User: The target is an acyltransferase from Bacteroidota.

Target sequence: MISKLFIWLCVRWFRFTGWHISKPIPQSLRQYVLVVAPHTSNIDFFVGVAARKVMKLNVKFIAKKELFSFPIKGLILNLGGFPVDRSIKGSLVDQMAKNFENINDFAITVAPEGTRSKVNTWKTGFYHIALKAEVPIVMCGFDYQKKWIISSEPFFPSGDIESDFIKMHKFFGKIVSKYPKKAGYS

Starting binder: SVEEIRRAMRRLRRLFRSVARRAKRGGGKSSRKRAKRRLTAALEKLFVAMERAAGSSSFSAFALVLSFQ

Computed backbone of the complex, before any changes:
Amino acid sequence: MISKLFIWLCVRWFRFTGWHISKPIPQSLRQYVLVVAPHTSNIDFFVGVAARKVMKLNVKFIAKKELFSFPIKGLILNLGGFPVDRSIKGSLVDQMAKNFENINDFAITVAPEGTRSKVNTWKTGFYHIALKAEVPIVMCGFDYQKKWIISSEPFFPSGDIESDFIKMHKFFGKIVSKYPKKAGYS
Amino acid sequence: SVEEIRRAMRRLRRLFRSVARRAKRGGGKSSRKRAKRRLTAALEKLFVAMERAAGSSSFSAFALVLSFQ
Repeated sequence: MISKLFIWLCVRWFRFTGWHISKPIPQSLRQYVLVVAPHTSNIDFFVGVAARKVMKLNVKFIAKKELFSFPIKGLILNLGGFPVDRSIKGSLVDQMAKNFENINDFAITVAPEGTRSKVNTWKTGFYHIALKAEVPIVMCGFDYQKKWIISSEPFFPSGDIESDFIKMHKFFGKIVSKYPKKAGYS
Repeated sequence: SVEEIRRAMRRLRRLFRSVARRAKRGGGKSSRKRAKRRLTAALEKLFVAMERAAGSSSFSAFALVLSFQ
């Protein structure tokens, strides 16, 4: 109930402020890793919640199991939260890859920057998950200048992470974040 | 807390109703721009309420929700 009102308010705000889907993620794509960037603002969370609902996606965002506790457990679950135990080293990539093996319609969303500030390097877990699970990566940008949600064509990781990350950074470099000076895609 | 989240959501809903009434009265473009800013500011307050309910700093709790290592 509270989660339905929360999502409804996000979608109303999204539409009222002029946000729209420029290039949606195909609903025929059943399994993928969705990479969202640039991430420079807390507002990005609400853009993501609204865009997920508008595009009728059932992507999961991965979060520490500790977040799934009173008082926000129900809200986070209904927003698509998927708990993981990050204390188990190495097993997280294996755990996520097994979810892709066991669930026909399964996708996860990540923000590889890890912060809302400029970072030197991305987190790499999403890449290794996609590589091991043999699922494509889709990039999704939140462009604040045009108020667009833009997704890339899906692509399978090549195994050459440096080369793939260069291409991914090039895609996100065209996206105008809310606070462009905090973005690391210059 | 949950109560801060509920208050922030009620404030946001009331603000939407007010904006809708002004739009019916034919508010100008500057009025619409101001309404967009007020609604976005209300969302930022909602985010802070959620962050406090999670019991962590603004970047650590929601960085983990929005990003995966």

Expert: All structures and binding effects discussed here are predictions, and none has been measured.

User: The binder's Leu46 packs against target Phe6 and Phe46, and its Phe59 against Arg116. Would L46F/F59Y change binding?

Expert: Yes, predicted binding is weaker, so the starting binder remains the template. The new ring at 46 keeps only target Phe6, and Tyr59 grazes Arg116. Binder Met9 and Met50 also lose contacts, suggesting that the extra bulk disturbs neighboring packing.

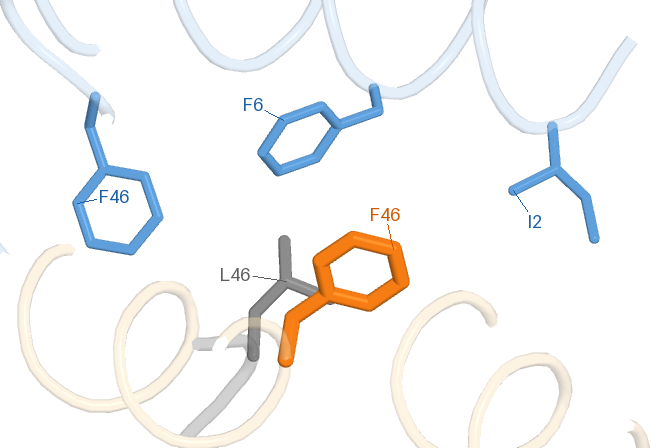
L46F is shown near target Ile2, Phe6 and Phe46, with the old side chain gray, the new one orange and target residues blue. These views use one predicted model apiece and draw its polar contacts as dashes; a bond that most other predictions lack is treated as absent in the text.

User: Binder Lys36 lies against target Phe16 and Thr17, and Ser67 against Ala111. Would you expect K36T/S67M to help engagement?

Expert: No, it is expected to hinder it. Thr36 reaches only Thr17, while Met67 trades Ala111 for His39. Binder Val65 loses target Phe45 and Phe61, so the longer methionine may unsettle the binder's terminal loop.

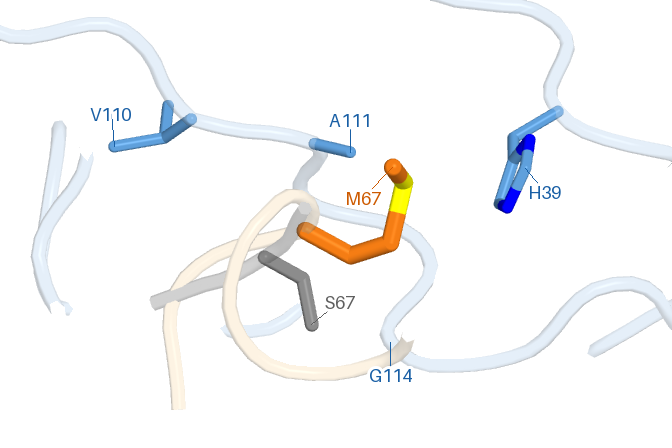
S67M is shown with target His39, Val110, Ala111 and Gly114.

User: Binder Met9 touches target Ile2, Leu5, Phe6 and Leu9; Phe47 touches Asn42, Phe45 and Phe46. Tell me if M9Q/F47E compromises binding.

Expert: Yes, severely, according to the prediction. No reliable binding arrangement emerges. Putting an amide and a charge against largely hydrophobic patches is probably costly, though their effects cannot be separated.

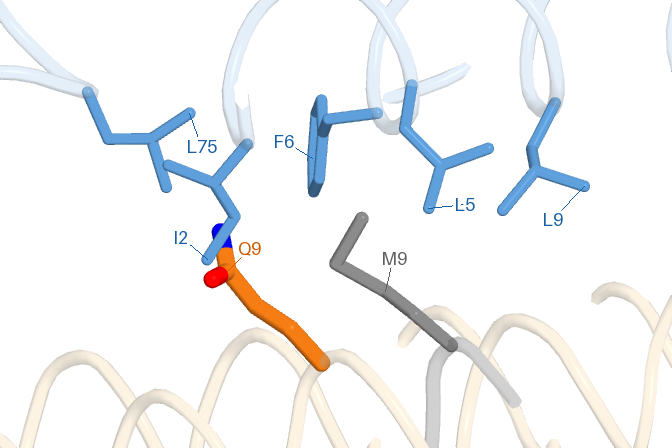
M9Q is overlaid on the template's pose beside target Ile2, Leu5, Phe6 and Leu9.

User: Binder Leu12 rests on target Leu9, and Leu43 on Trp13 and Phe46. Would L12N/L43F bind any differently from the template?

Expert: Yes, more weakly in the model. Asn12 hardly reaches Leu9. Phe43 adds target Leu9 and Cys10, but the binder shifts and its loop loses contacts. The ring may be too large, or the lost hydrophobic cover at 12 may matter.

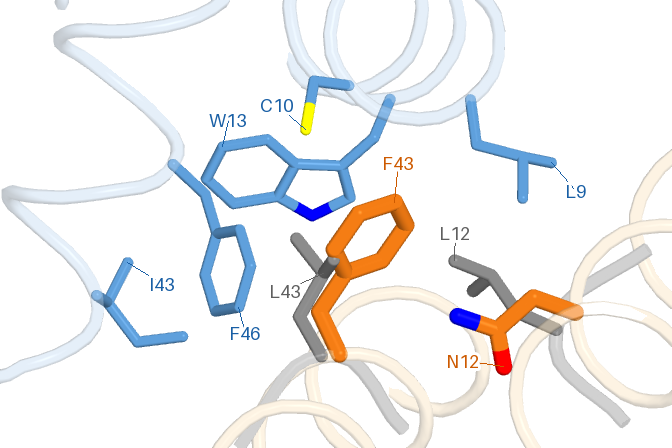
L43F and L12N appear with target Leu9, Cys10, Trp13 and Phe46.

User: Binder Ala53 skims target Pro71 and Ile72, and Ala63 skims Arg116. Should A53E/A63F help?

Expert: No, the predicted effect is a large setback. Glu53 presses on Pro71 and Ile72, and Phe63 meets target Phe45. The binder moves, and its Leu46 and Val65 lose aromatic partners. These larger side chains may displace it, with glutamate also poorly suited to nonpolar neighbors.

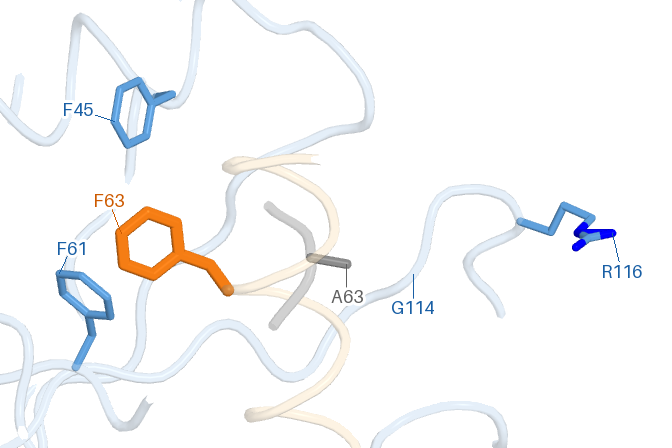
A63F is shown with target Phe45, Phe61 and Arg116.

User: Binder Ser67 contacts target Ala111, and Gln69 contacts Arg86 and Lys123. Does S67A/Q69N compromise binding?

Expert: Yes, computed binding suffers. Ala67 has no stable partner, Asn69 only brushes Lys123, and binder Leu46 and Val65 each lose a contact. The loop may sit less snugly in this template, though the cause is uncertain.

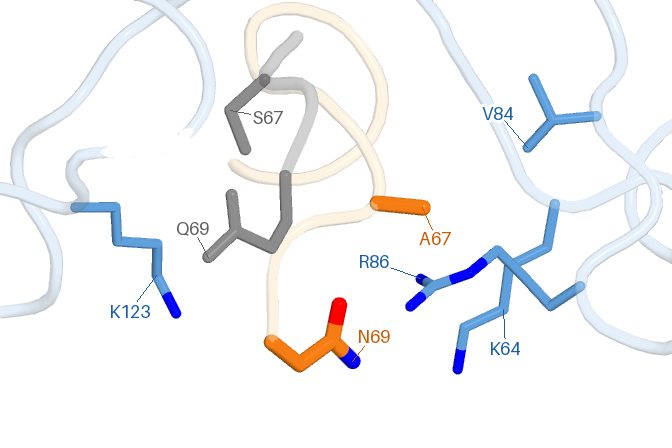
S67A and Q69N are shown near target Arg86 and Lys123, with the old binder overlaid on the new pose.

User: Binder Leu43 packs against target Trp13 and Phe46, and Phe68 against Ile62, Leu92, Val110, Gly125 and Ile129. Would L43E/F68V alter binding?

Expert: Yes, it is predicted to be far weaker, with the binder's placement left uncertain. Burying glutamate between aromatic rings is a plausible cause, but this design alone cannot separate that from the shrinking of residue 68.

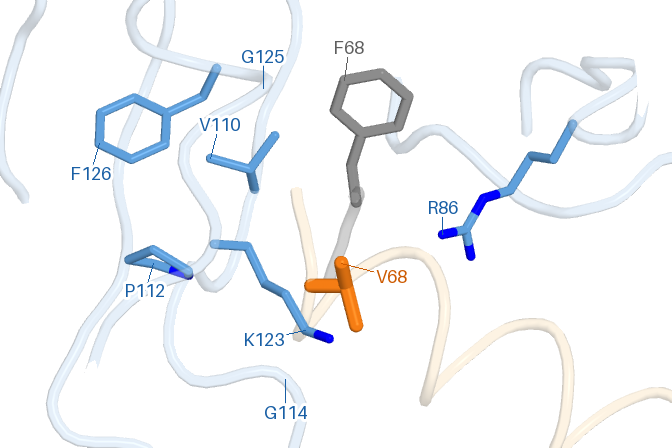
F68V is overlaid on the template's pose near target Val110, Gly125 and Phe126.

User: Binder Lys36 touches target Phe16 and Thr17, while Met50 touches Phe6 and Phe45. Would you expect K36Y/M50I to help?

Expert: No, it should hinder engagement greatly, and no dependable complex is predicted. Flexible side chains give way to a ring and a branched residue, which may fit poorly, but there are no trustworthy contacts to check.

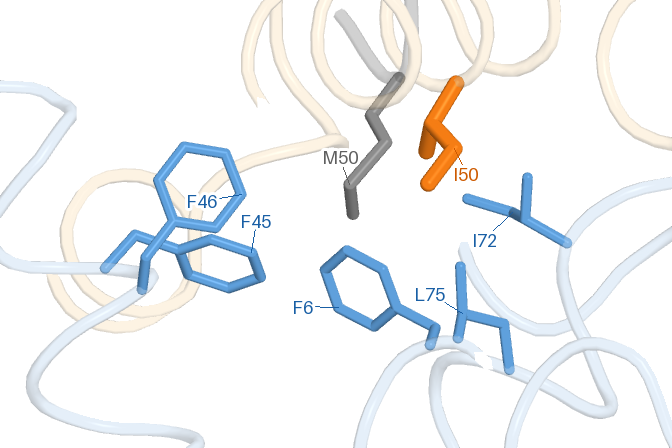
M50I is shown with target Phe6, Phe45 and Phe46.

User: Binder Arg13 lies on target Leu5, and Phe47 on Asn42, Phe45 and Phe46. Tell me if R13N/F47L compromises binding.

Expert: No, predicted binding is intact, and the template stays. Asn13 lightly touches target Trp8, Leu9 and Arg12, while Leu47 keeps Asn42 and Phe46. Considering the earlier glutamate, position 47 seems to need hydrophobicity more than a ring.

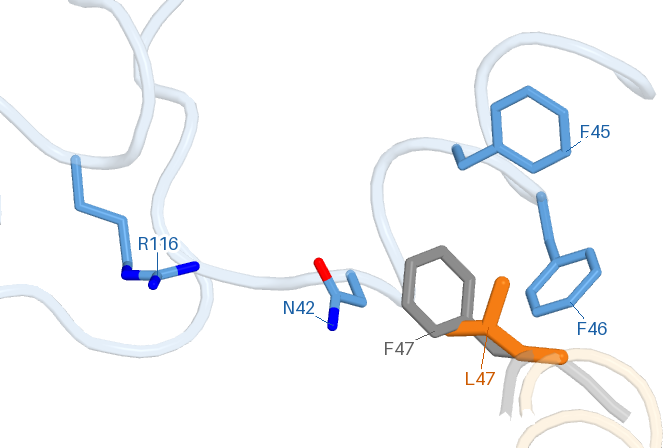
F47L is shown with target Asn42, Phe45 and Phe46.

User: Binder Ala20 has no lasting target contact, and Phe68 sits among target Ile62, Leu92, Val110, Gly125 and Ile129. Would A20E/F68V bind differently?

Expert: Yes, more strongly by prediction, and this design becomes the template. Glu20 forms a salt bridge with target Arg12, while Val68 retains Leu92 and Val110. The charge pairing may drive the gain, though neither mutation is tested alone. Since valine is tolerated here, L43E becomes the likelier cause of the L43E/F68V result.

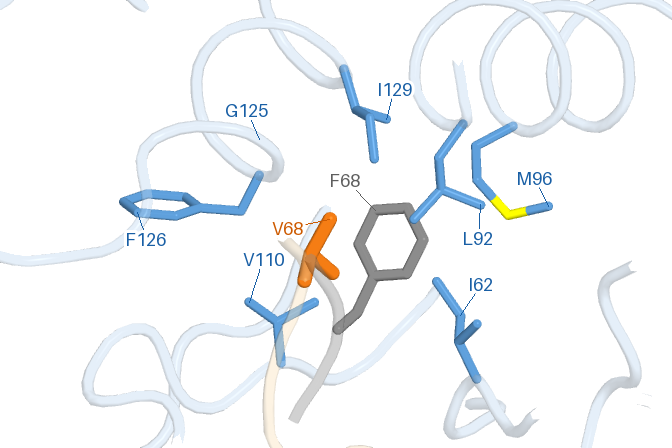
F68V is shown with target Ile62, Leu92, Val110 and Ile129.

User: In this template, binder Phe16 touches target Arg12, Trp13 and Phe16, and Val65 touches Phe61. Should F16L/V65F help engagement?

Expert: Yes, it is expected to help, and both mutations join the template. Leu16 keeps Arg12 and Trp13. Phe65 packs against target His39, Asp44, Phe45 and Ala111, and its backbone hydrogen-bonds to that of Ala111. The ring probably anchors the loop better. Meanwhile, binder Glu20 and Leu39 gain contacts with target Phe16 and Trp13 respectively, although Thr40 loses its hydrogen bond to Trp13.

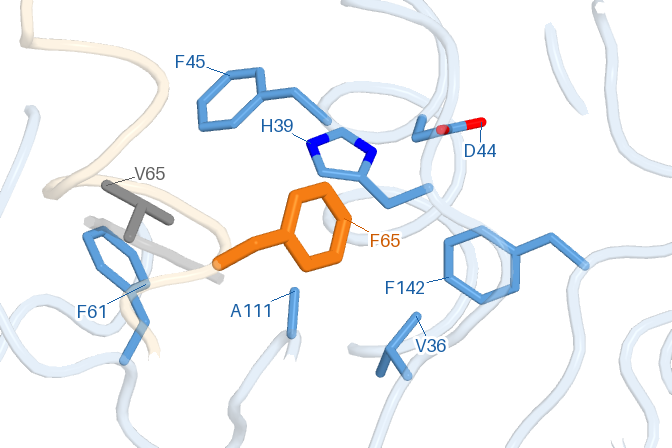
V65F is shown with target His39, Asp44, Phe45, Phe61 and Ala111.

User: Binder Ser67 now hydrogen-bonds to the backbone of target Ala111 and touches Pro112 and Lys123; Gln69 also touches Lys123. Does S67G/Q69N compromise binding?

Expert: No, modelled binding holds about level, leaving the template unchanged. Gly67 makes only glancing contacts, while Asn69 keeps Lys123 and gains a backbone hydrogen bond to target Arg86. That bond, or anchoring by binder Phe65, may offset losing the serine.

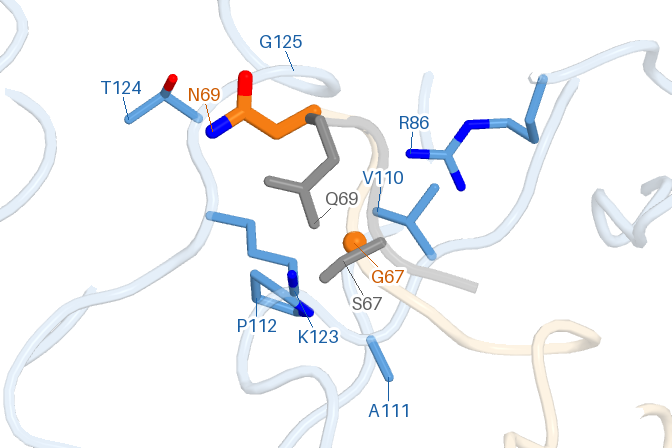
S67G and Q69N appear with target Arg86, Ala111, Pro112 and Lys123.

User: Binder Glu44 packs against target Ile43, and Phe59 against Leu67 and Ile76. Would E44A/F59I make a difference?

Expert: Yes, computed binding is much weaker. Ala44 scarcely reaches Ile43, and Ile59 finds no consistent partner. Binder Leu16 and Leu39 also lose target Trp13. The smaller side chains probably remove support that keeps the helices seated.

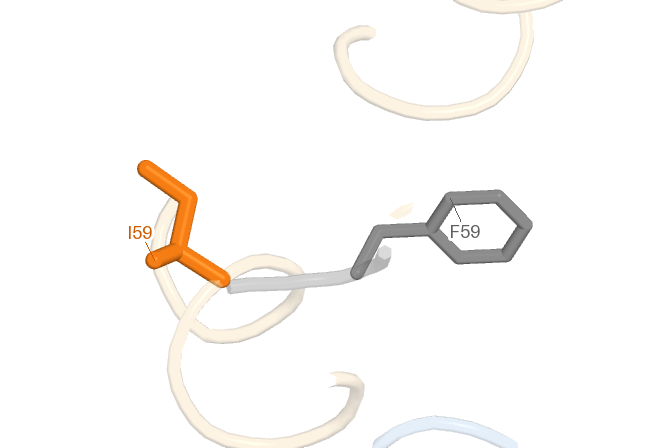
F59I is shown with the old binder overlaid on the new pose and no target residue close enough to draw.

User: Binder Val2 touches target Pro71, while Ser18 makes no regular contact. Would you expect V2I/S18R to help?

Expert: No, predicted engagement seems unaffected, so neither mutation is kept. The isoleucine adds a contact with the target's own Ile2, Arg18 finds no partner, and binder Phe65 loses target Phe45. Both mutated positions appear peripheral.

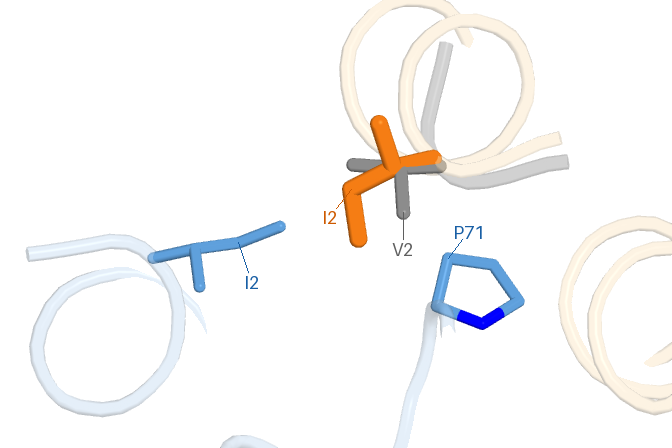
V2I is shown with target Ile2 and Pro71.

User: Binder Ala53 grazes target Pro71 and Ile72, and Ala63 grazes target Phe61 and Ala63. Tell me if A53S/A63V compromises binding.

Expert: No, it is about the same in the prediction, and the template stands. Ser53 keeps the light contacts, and Val63 gains target Phe45 as binder Phe65 loses it. Modest enlargement seems easier to accommodate than glutamate and phenylalanine were.

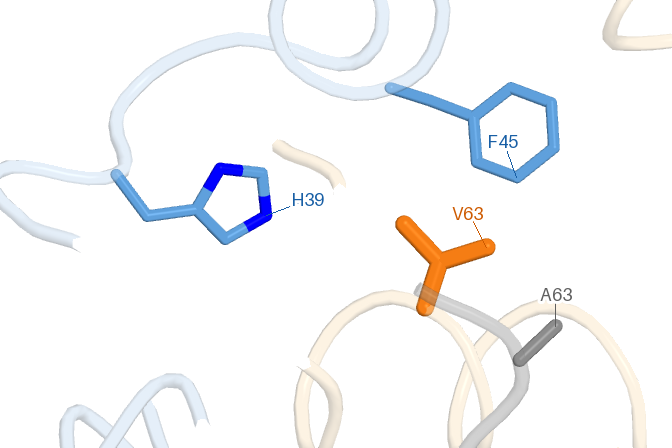
A63V is shown near target His39 and Phe45, with the old binder overlaid on the new pose.

User: Which design is best overall?

Expert: The one carrying F16L/A20E/V65F/F68V has a confidently modelled interface and is predicted to bind far better than the starting binder.

Its sequence is: SVEEIRRAMRRLRRLLRSVERRAKRGGGKSSRKRAKRRLTAALEKLFVAMERAAGSSSFSAFALFLSVQ

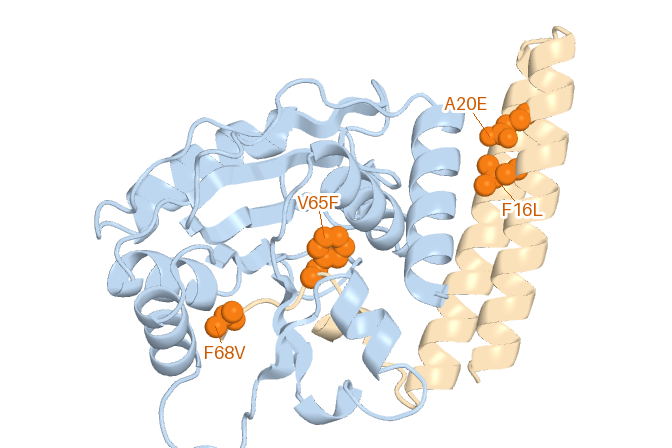
The final complex has the target in pale blue, the binder in pale orange and the mutated side chains as orange spheres.

User: What does this target want from a binder?

Expert: The predictions favor a hydrophobic core. Binder Met9, Leu12, Leu16, Leu39 and Leu43 cover the target helix bearing Phe6, Leu9, Trp13 and Phe16, while Leu46, Met50 and phenylalanine or leucine at 47 cover the region of target Phe45 and Phe46. At the edges, they favor binder Glu20 opposite target Arg12, long side chains at 36 and 44, and Phe59 against target Leu67 and Ile76. In the loop, Phe65 against target His39 and Ala111 is favored, and valine suffices at 68 beside target Leu92.

They disfavor charges at binder 43 and 47, polar residues at 9 and 12, added bulk at 43, 46, 53, 63 and 67, and branching at 50. Because every mutation came paired with another, these individual preferences remain inferences.